# Tuning a minibinder against an AbiEi antitoxin domain protein

The starting design is a helical minibinder of 91 residues that rests its first two helices against loops of a bacterial AbiEi antitoxin C-terminal domain-containing protein. All structures and binding outcomes here come from prediction, and none has been measured.

Target sequence: MNNKEKIRISNIEKTIIDCLTYPRYCGGITEIAKGIWIVKDKLDYKTLLNYVNRQNKNVVAKRLGYLLELLNIGDSNIILGLKKYVRDRYDLFDPTLSVKRIDRNSWRLIDNVGQKQIKNIIRF

Starting design: SKIERLAQLAFKLIAKDGQFKGDLKEVYKKTDELLDLVKEIQDLEKEESIDKAIEVLEKYENTNFKDIDDYIKALDISIEKLEKIIKEAKQ

Predicted structure:
């Protein structure tokens, strides 16, 4: 039991990137944000950035960067590294949800989740 | 809701930029303008304005544009009609 839990925790960076690539497999962006918050003190941001760079998908980098900012975690190195992926094209924050209002941000995501829903995770 | 329908239609139209390659600077300028106008119409919260905006954008919901010039033309027409809707709503 404990060894499986330790192994699962140590692989969380790849799991986060896979979930951000295919949010429908992980219950959407809010559930991914909760997962990030639970393991926040164990995240290796260099490893996260390396996985993003290897995958090289703009939308994944943008989703991660926006989430890190909303959760107020990460460092300037990962934020700067993720910002390099921002282009002119807008993408959906959560592709599993419909668009409700035009709510845009500096990551060129349309936030169809809501900042308050994500920020409330860090309150308790 | 009609506010959500309008946003969905707007996103469907701007996302068609993915069908094209090359220099898309003009496209992105126009898609930024279109999203600004849609947001302004949503923020006015006037049912008639939202209904008219939906009618404008529904025309393109299932359109496959043959080339980028047709797409840009559709964006221009949509922008012009959305601007008119906003102007009339503020009178």
């Amino acid at each position: 039991m404990n060894n499986k839990e330790k192994i699962r925790i140590s692989n969380i960076e790849k799991t986060i990137i896979d979930c951000l690539t295919y949010p429908r497999y992980c219950g959407g962006i809010t559930e991914i944000a909760k997962g990030i918050w639970i393991v926040k003190d164990k995240l290796d941001y260099k490893t996260l950035l390396n996985y993003v760079n290897r995958q090289n998908k703009n939308v994944v980098a943008k989703r991660l960067g926006y989430l890190l900012e909303l959760l107020n975690i990460g460092d300037s190195n990962i934020i700067l590294g993720l910002k390099k992926y921002v282009r002119d094209r807008y993408d959906l924050f959560d592709p599993t949800l419909s668009v409700k209002r035009i709510d845009r941000n500096s990551w060129r995501l349309i936030d169809n989740v809501g900042q308050k829903q994500i920020k409330n995770i860090i309150r308790f | 809701s009609k506010i959500e329908r309008l946003a969905q239609l707007a996103f469907k139209l701007i996302a068609k930029d993915g069908q094209f390659k090359g220099d898309l600077k003009e496209v992105y300028k126009k898609t930024d303008e279109l999203l600004d106008l849609v947001k302004e119409i949503q923020d006015l919260e006037k049912e008639e304005s939202i209904d008219k905006a939906i009618e404008v954008l529904e025309k393109y919901e299932n359109t496959n544009f043959k080339d980028i010039d047709d797409y840009i033309k559709a964006l221009d027409i949509s922008i012009e009609k959305l601007e008119k809707i906003i102007k009339e709503a503020k009178q």

On binder helix 1, Ala7 and Phe11 lie against the target's Val99 and nearby residues, while Asp17 pairs with the target's Arg89. On helix 2, Leu35 nestles against the target's Tyr90, Ile102 and Arg104, and Gln42 hydrogen-bonds to the target's backbone. Binder Asp32 and Asp36 form salt bridges with target Arg108 and Arg104 respectively, and binder Asp43 and Glu45 share target Arg101.

Design 1. Problem: If I introduce A7E, does predicted binding go down? Solution: Yes, it drops sharply. Binder Ala7, on helix 1, fits against the target's Val99, Arg101 and Ile102, but with Glu7 the binder cannot be placed reliably. Probably this snug, largely nonpolar spot cannot accommodate a longer, charged side chain.

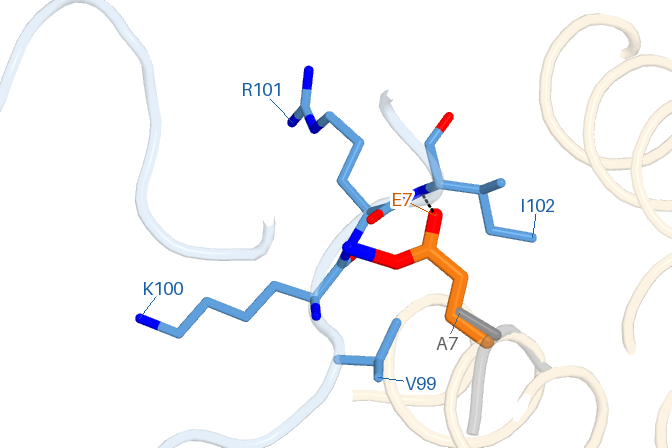
A7E, with the old side chain in gray, the new one in orange, and target Val99, Lys100, Arg101 and Ile102 in blue. Only one of the repeated predictions is pictured each time, with dashes for its possible hydrogen bonds; the text follows the consensus of the predictions, so the two can differ.

Design 2. Problem: Will Q42W let the binder engage the target more strongly? Solution: No, less strongly, by prediction. Binder Gln42, on helix 2, hydrogen-bonds to the backbone of target Lys100 and Ile102. Tryptophan still leans on target Arg101 but gives up those bonds, and binder Ile3, Lys39 and Asp43 lose contacts too. The bulky ring seems a poor substitute for an amide.

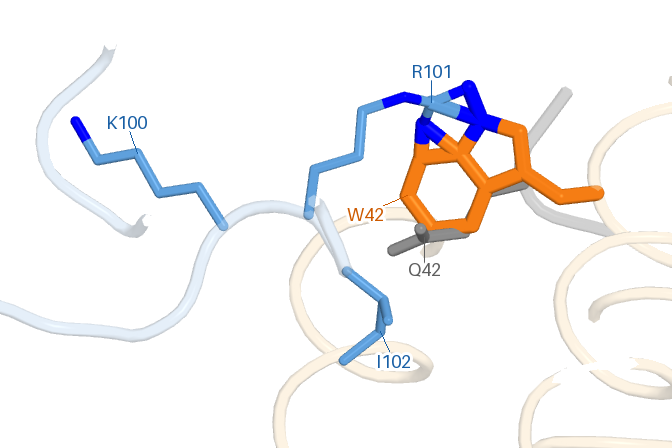
Q42W beside target Lys100, Arg101 and Ile102.

Design 3. Problem: Does D36E make this a weaker binder of the target? Solution: No, predicted binding is essentially unchanged. Either acid reaches from helix 2 to form a salt bridge with target Arg104, whose flexible side chain presumably absorbs the difference in length. The starting design remains the best design so far.

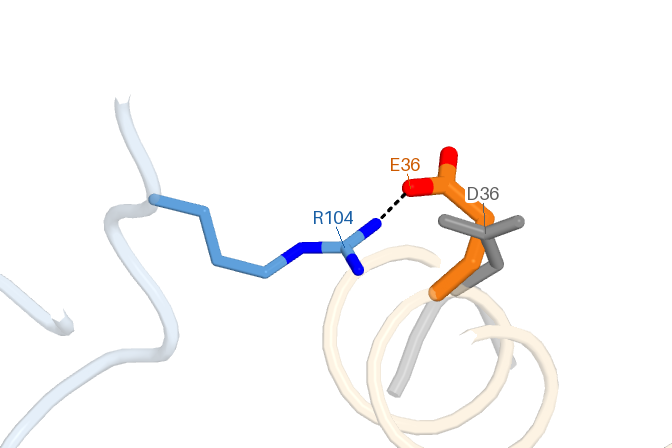
D36E with target Arg104.

Design 4. Problem: If I introduce G18K, does binding go down? Solution: No, it is predicted to go up, and the edit is kept. Binder Gly18, on helix 1, only grazes target Arg89, whereas Lys18 lies against it. This brings like charges close together, so the added contact may outweigh the repulsion. Lysine also favors a helix more than glycine does, which could help.

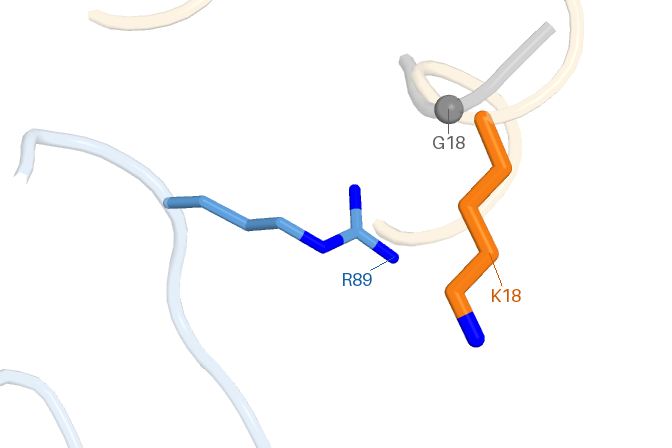
G18K next to target Arg89.

Design 5. Problem: Will Q42G let the binder hold the target more strongly? Solution: No, the modelled hold is weaker than that of the best design so far. Glycine has no side chain to rest on target Arg101 or bond to the backbone of target Ile102. Binder Ile3, Lys39 and Asp43 again lose contacts, and gains around target Arg89 apparently fail to compensate.

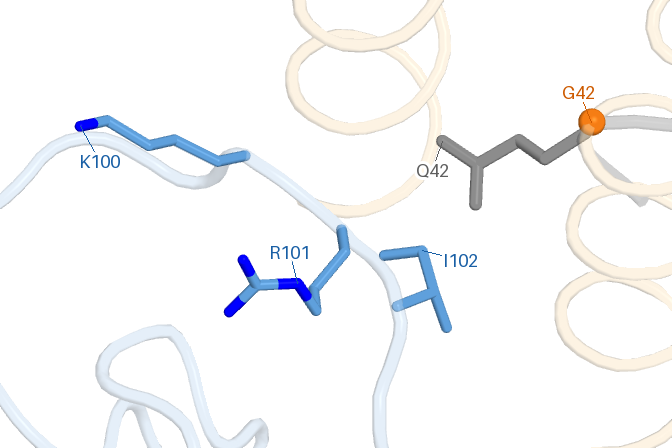
Q42G with target Lys100, Arg101 and Ile102.

Design 6. Problem: Does D43T make the binder weaker? Solution: Yes, it is predicted to be weaker. Binder Asp43, on helix 2, forms a salt bridge with target Arg101, while neutral Thr43 makes no lasting contact. Binder Lys39 picks up a hydrogen bond to the target's backbone, but the charge pair seems to be worth more.

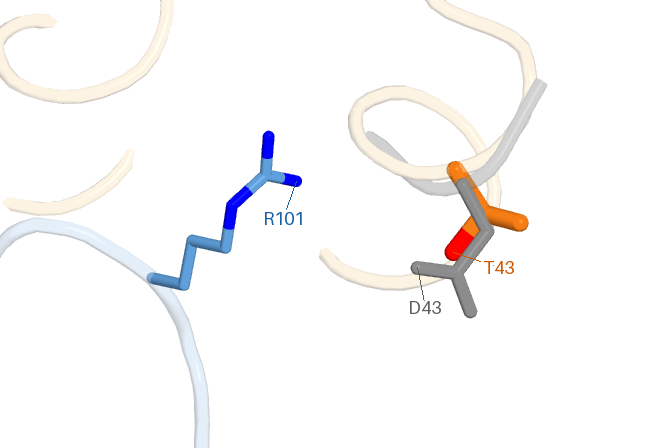
D43T near target Arg101.

Design 7. Problem: So if I introduce Q8N, does binding go down? Solution: No, computed binding goes up, and Q8N joins G18K. Binder Gln8, on helix 1, merely brushes target Ser98 and Val99. Asn8 settles against Val99 and hydrogen-bonds to its backbone, suggesting that the shorter side chain puts the amide at a better distance. Binder Asp32 also gains a hydrogen bond to target Tyr90.

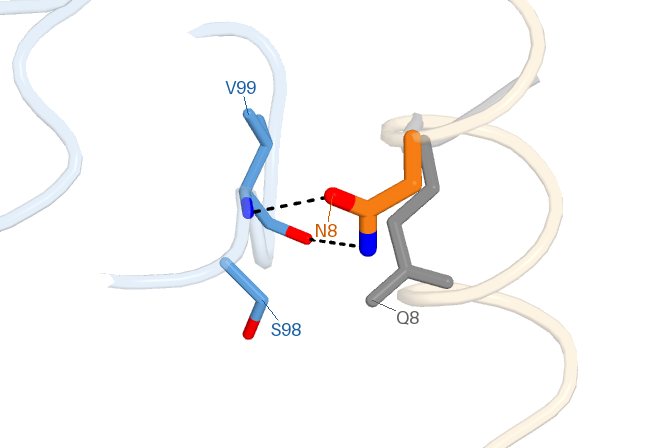
Q8N beside target Ser98 and Val99.

Design 8. Problem: Will N8S let the binder engage the target more strongly? Solution: No, less strongly in the prediction. Binder Ser8 hardly reaches target Val99, and the backbone hydrogen bond disappears, as does the bond from binder Asp32 to target Tyr90. Serine is probably too short here, just as glutamine seems too long, so Asn8 stays.

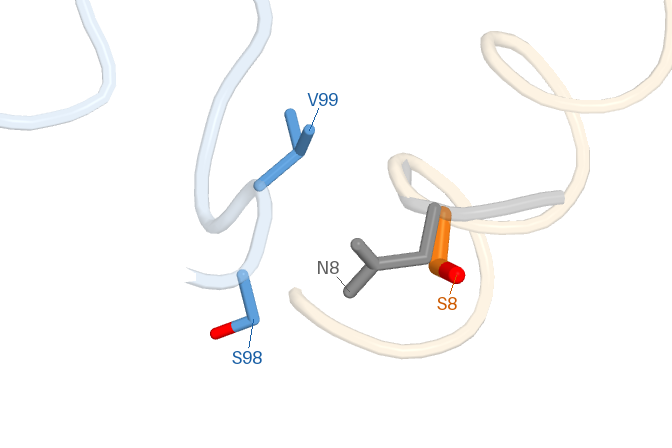
N8S with target Ser98 and Val99.

Design 9. Problem: Does A74V make this a weaker binder? Solution: No, predicted binding is about the same. Binder position 74 is on helix 4, where neither alanine nor valine keeps contact with the target. The interface likely never feels the extra bulk, and the edit is not carried forward.

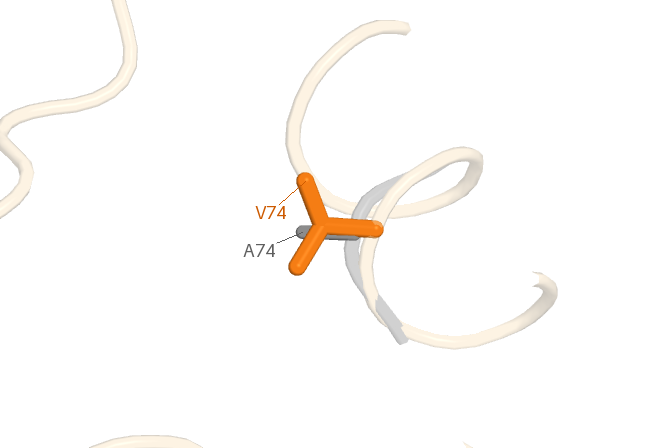
A74V, with no target residue close enough to draw.

Design 10. Problem: If I introduce Y28F, does binding go down? Solution: No, it holds steady in the model. Either ring, on binder helix 2, lies against target Asp88 and Arg89, so the hydroxyl appears dispensable. A new salt bridge from binder Lys18 to target Asp91 brings no clear benefit, and the binder retains Tyr28.

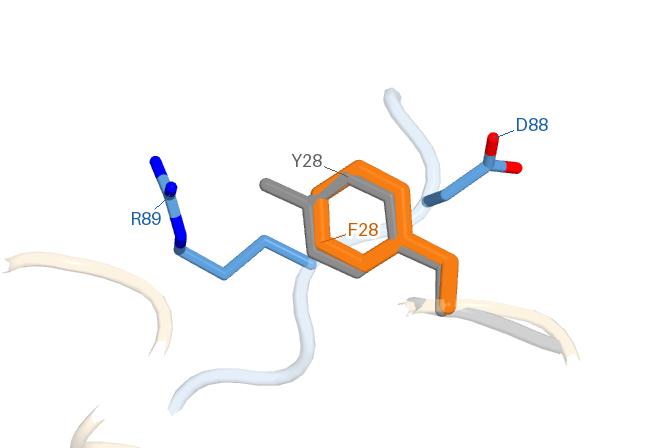
Y28F alongside target Asp88 and Arg89.

Design 11. Problem: Will Q42M let the binder engage more strongly? Solution: No, it is expected to engage less strongly. Binder Met42 touches target Ile102 but cannot reproduce glutamine's hydrogen bonds to the backbone, and binder Ile3 and Asn8 lose their contacts. Because methionine is close to glutamine in size, the amide itself looks like the important feature.

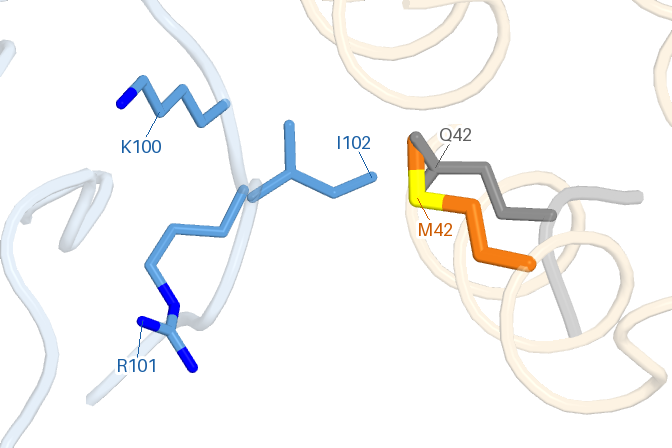
Q42M near target Lys100, Arg101 and Ile102.

Design 12. Problem: Does L35R make this a weaker binder of the target? Solution: Yes, far weaker by prediction. Binder Leu35, on helix 2, sits among target Tyr90, Ile102 and Arg104. Arginine keeps these neighbors and adds hydrogen bonds, but sets its positive charge beside Arg104, and binder Glu45 loses its salt bridge to target Arg101. Repulsion and altered shape may both contribute.

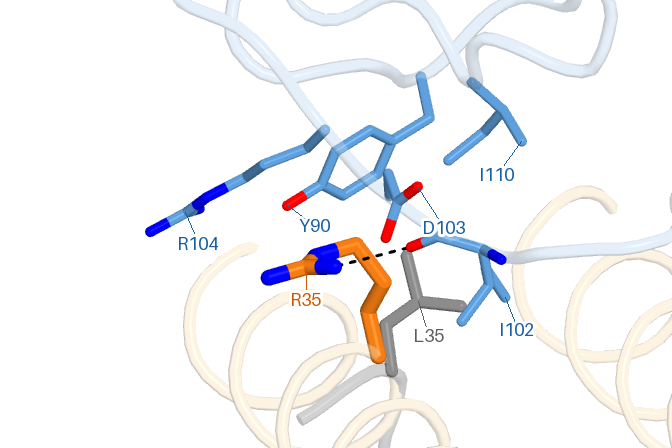
L35R among target Tyr90, Ile102, Asp103, Arg104 and Ile110.

Design 13. Problem: If I introduce L35I, does binding go down? Solution: Yes, predicted binding drops steeply. Binder Ile35 touches everything leucine does, plus target Asp103, so its own contacts do not explain the fall. Elsewhere, binder Lys39 leaves target Ile102 and binder Glu45 leaves target Arg101. Branching nearer the backbone may shift how helix 2 sits.

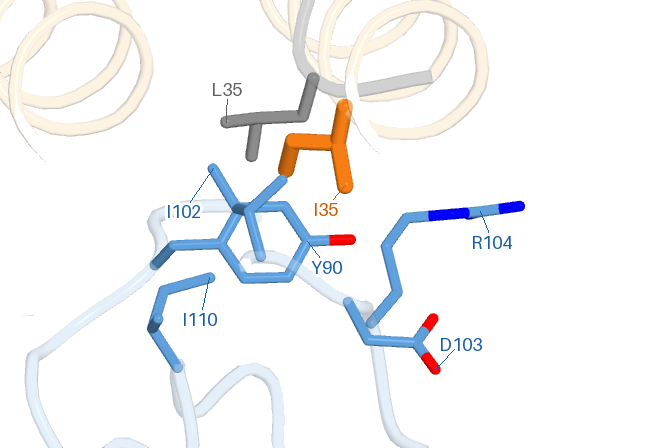
L35I with target Tyr90, Ile102, Asp103, Arg104 and Ile110.

Design 14. Problem: Will D32M let the binder grip the target more strongly? Solution: No, the computed grip is much weaker. Binder Asp32, on helix 2, hydrogen-bonds to target Tyr90 and forms a salt bridge with target Arg108. Methionine does neither and only skims the surface, which suggests that this spot needs the carboxylate.

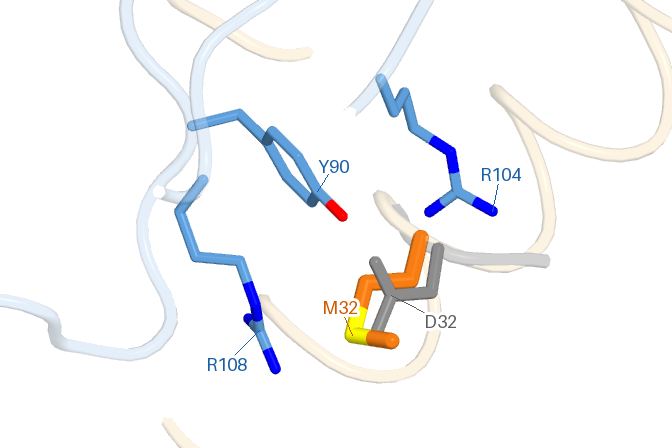
D32M beside target Tyr90, Arg104 and Arg108.

Design 15. Problem: Does D17Q make the binder weaker? Solution: Yes, it is predicted to be much weaker. Binder Asp17, on helix 1, forms a salt bridge with target Arg89, which neutral Gln17 scarcely meets. The bond from binder Asp32 to target Tyr90 also goes. Polarity without charge appears insufficient here.

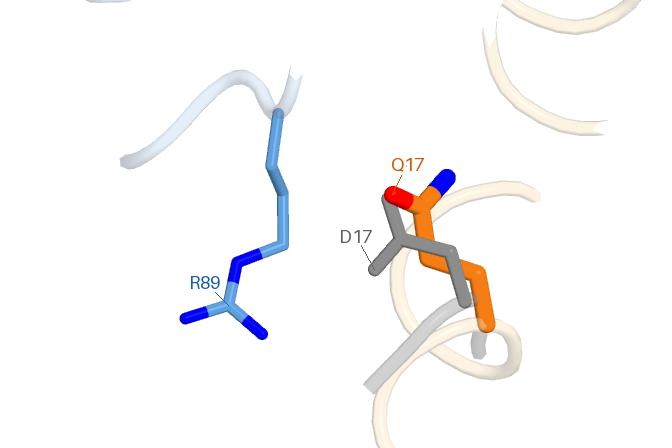
D17Q with target Arg89.

Design 16. Problem: If I introduce E45L, does binding go down? Solution: Yes, modelled binding falls a long way. Binder Glu45 reaches from a loop to pair with target Arg101, and leucine removes that charge. No dependable arrangement of the complex emerges, so the new contacts are unknown, but the salt bridge plausibly helps to anchor the binder.

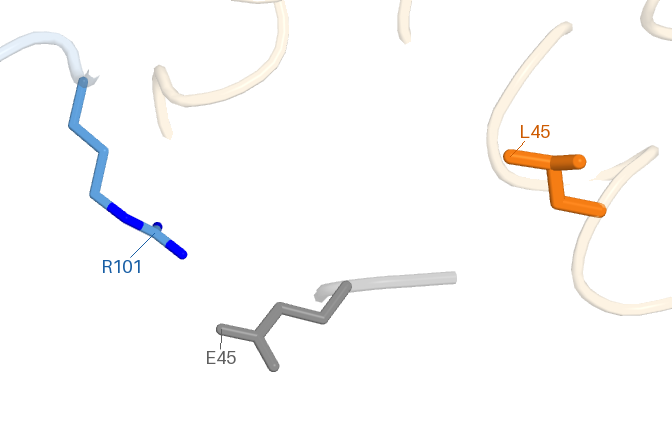
E45L laid onto the earlier design's pose, with target Arg101.

Design 17. Problem: Will L35V let the binder engage the target more strongly? Solution: No, far less strongly in the prediction. Binder Val35 still meets target Tyr90, Ile102 and Arg104, yet binder Tyr28, Lys39 and Gln42 all give up some contact. Valine, like isoleucine, branches close to the backbone, supporting the inference that leucine's particular shape seats the helix.

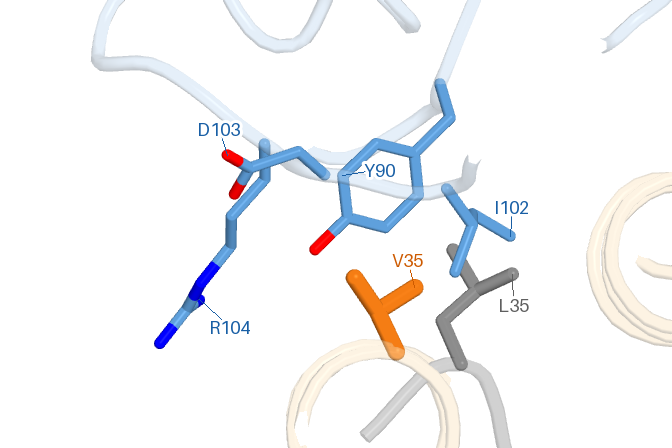
L35V among target Tyr90, Ile102, Asp103 and Arg104.

Design 18. Problem: Does T31I make this a weaker binder? Solution: No, it is predicted to be a stronger one, and the edit is kept. Binder Thr31, on helix 2, has no persistent contact with the target, while Ile31 rests on target Tyr90. The larger, nonpolar side chain probably closes a gap beside the aromatic ring.

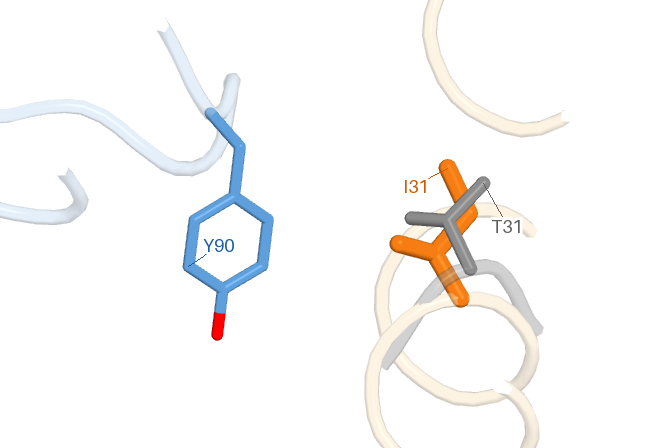
T31I next to target Tyr90.

Design 19. Problem: So if I introduce A15L, does binding go down? Solution: Yes, predicted binding drops below that of the best design so far. Binder Ala15, on helix 1, lightly brushes target Arg89, and Leu15 only brushes target Tyr90 instead. These faint contacts do not explain the loss, and alanine stays.

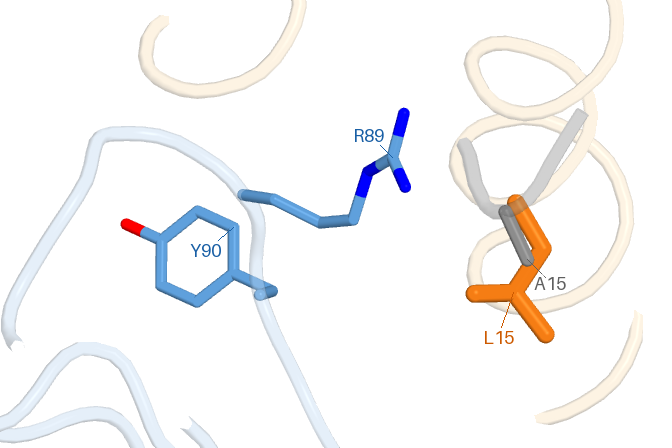
A15L near target Arg89 and Tyr90.

The best design overall is design 18, carrying Q8N+G18K+T31I. It is predicted to bind far better than the starting design, and its interface is modelled with confidence.

Final design: SKIERLANLAFKLIAKDKQFKGDLKEVYKKIDELLDLVKEIQDLEKEESIDKAIEVLEKYENTNFKDIDDYIKALDISIEKLEKIIKEAKQ

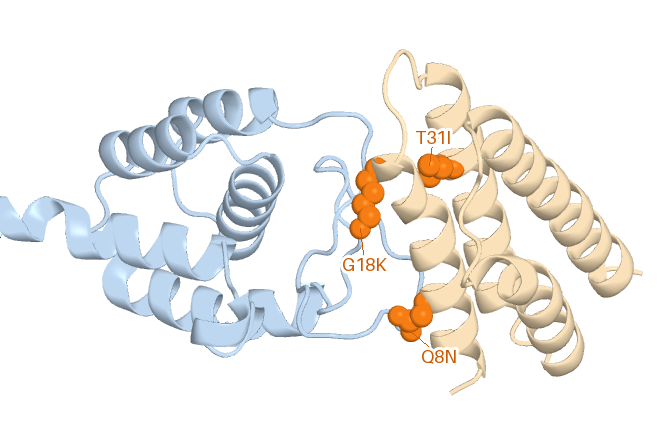
The whole final complex, with the target in pale blue, the binder in pale orange and the side chains that differ from the start as orange spheres.

So what does this target want from a binder? The predictions favor acids facing its arginines: binder Asp17 for target Arg89, binder Asp32 for target Arg108, and binder Asp43 and Glu45 for target Arg101. Either acid serves at binder position 36, opposite target Arg104. They also favor amides that reach the target's loop backbone, namely binder Asn8 and Gln42.

For packing, the predictions favor a small alanine at binder position 7, leucine specifically at 35, and isoleucine at 31 against target Tyr90. Near target Arg89, they prefer lysine to glycine at binder position 18 and accept tyrosine or phenylalanine at 28. Binder Phe11 covers a nonpolar patch, although no edit tests it. In the binder, the predictions argue against neutralizing the paired acids, replacing the backbone-binding amides, putting glutamate at 7 or leucine at 15, and trading Leu35 for arginine or even for its close relatives isoleucine and valine.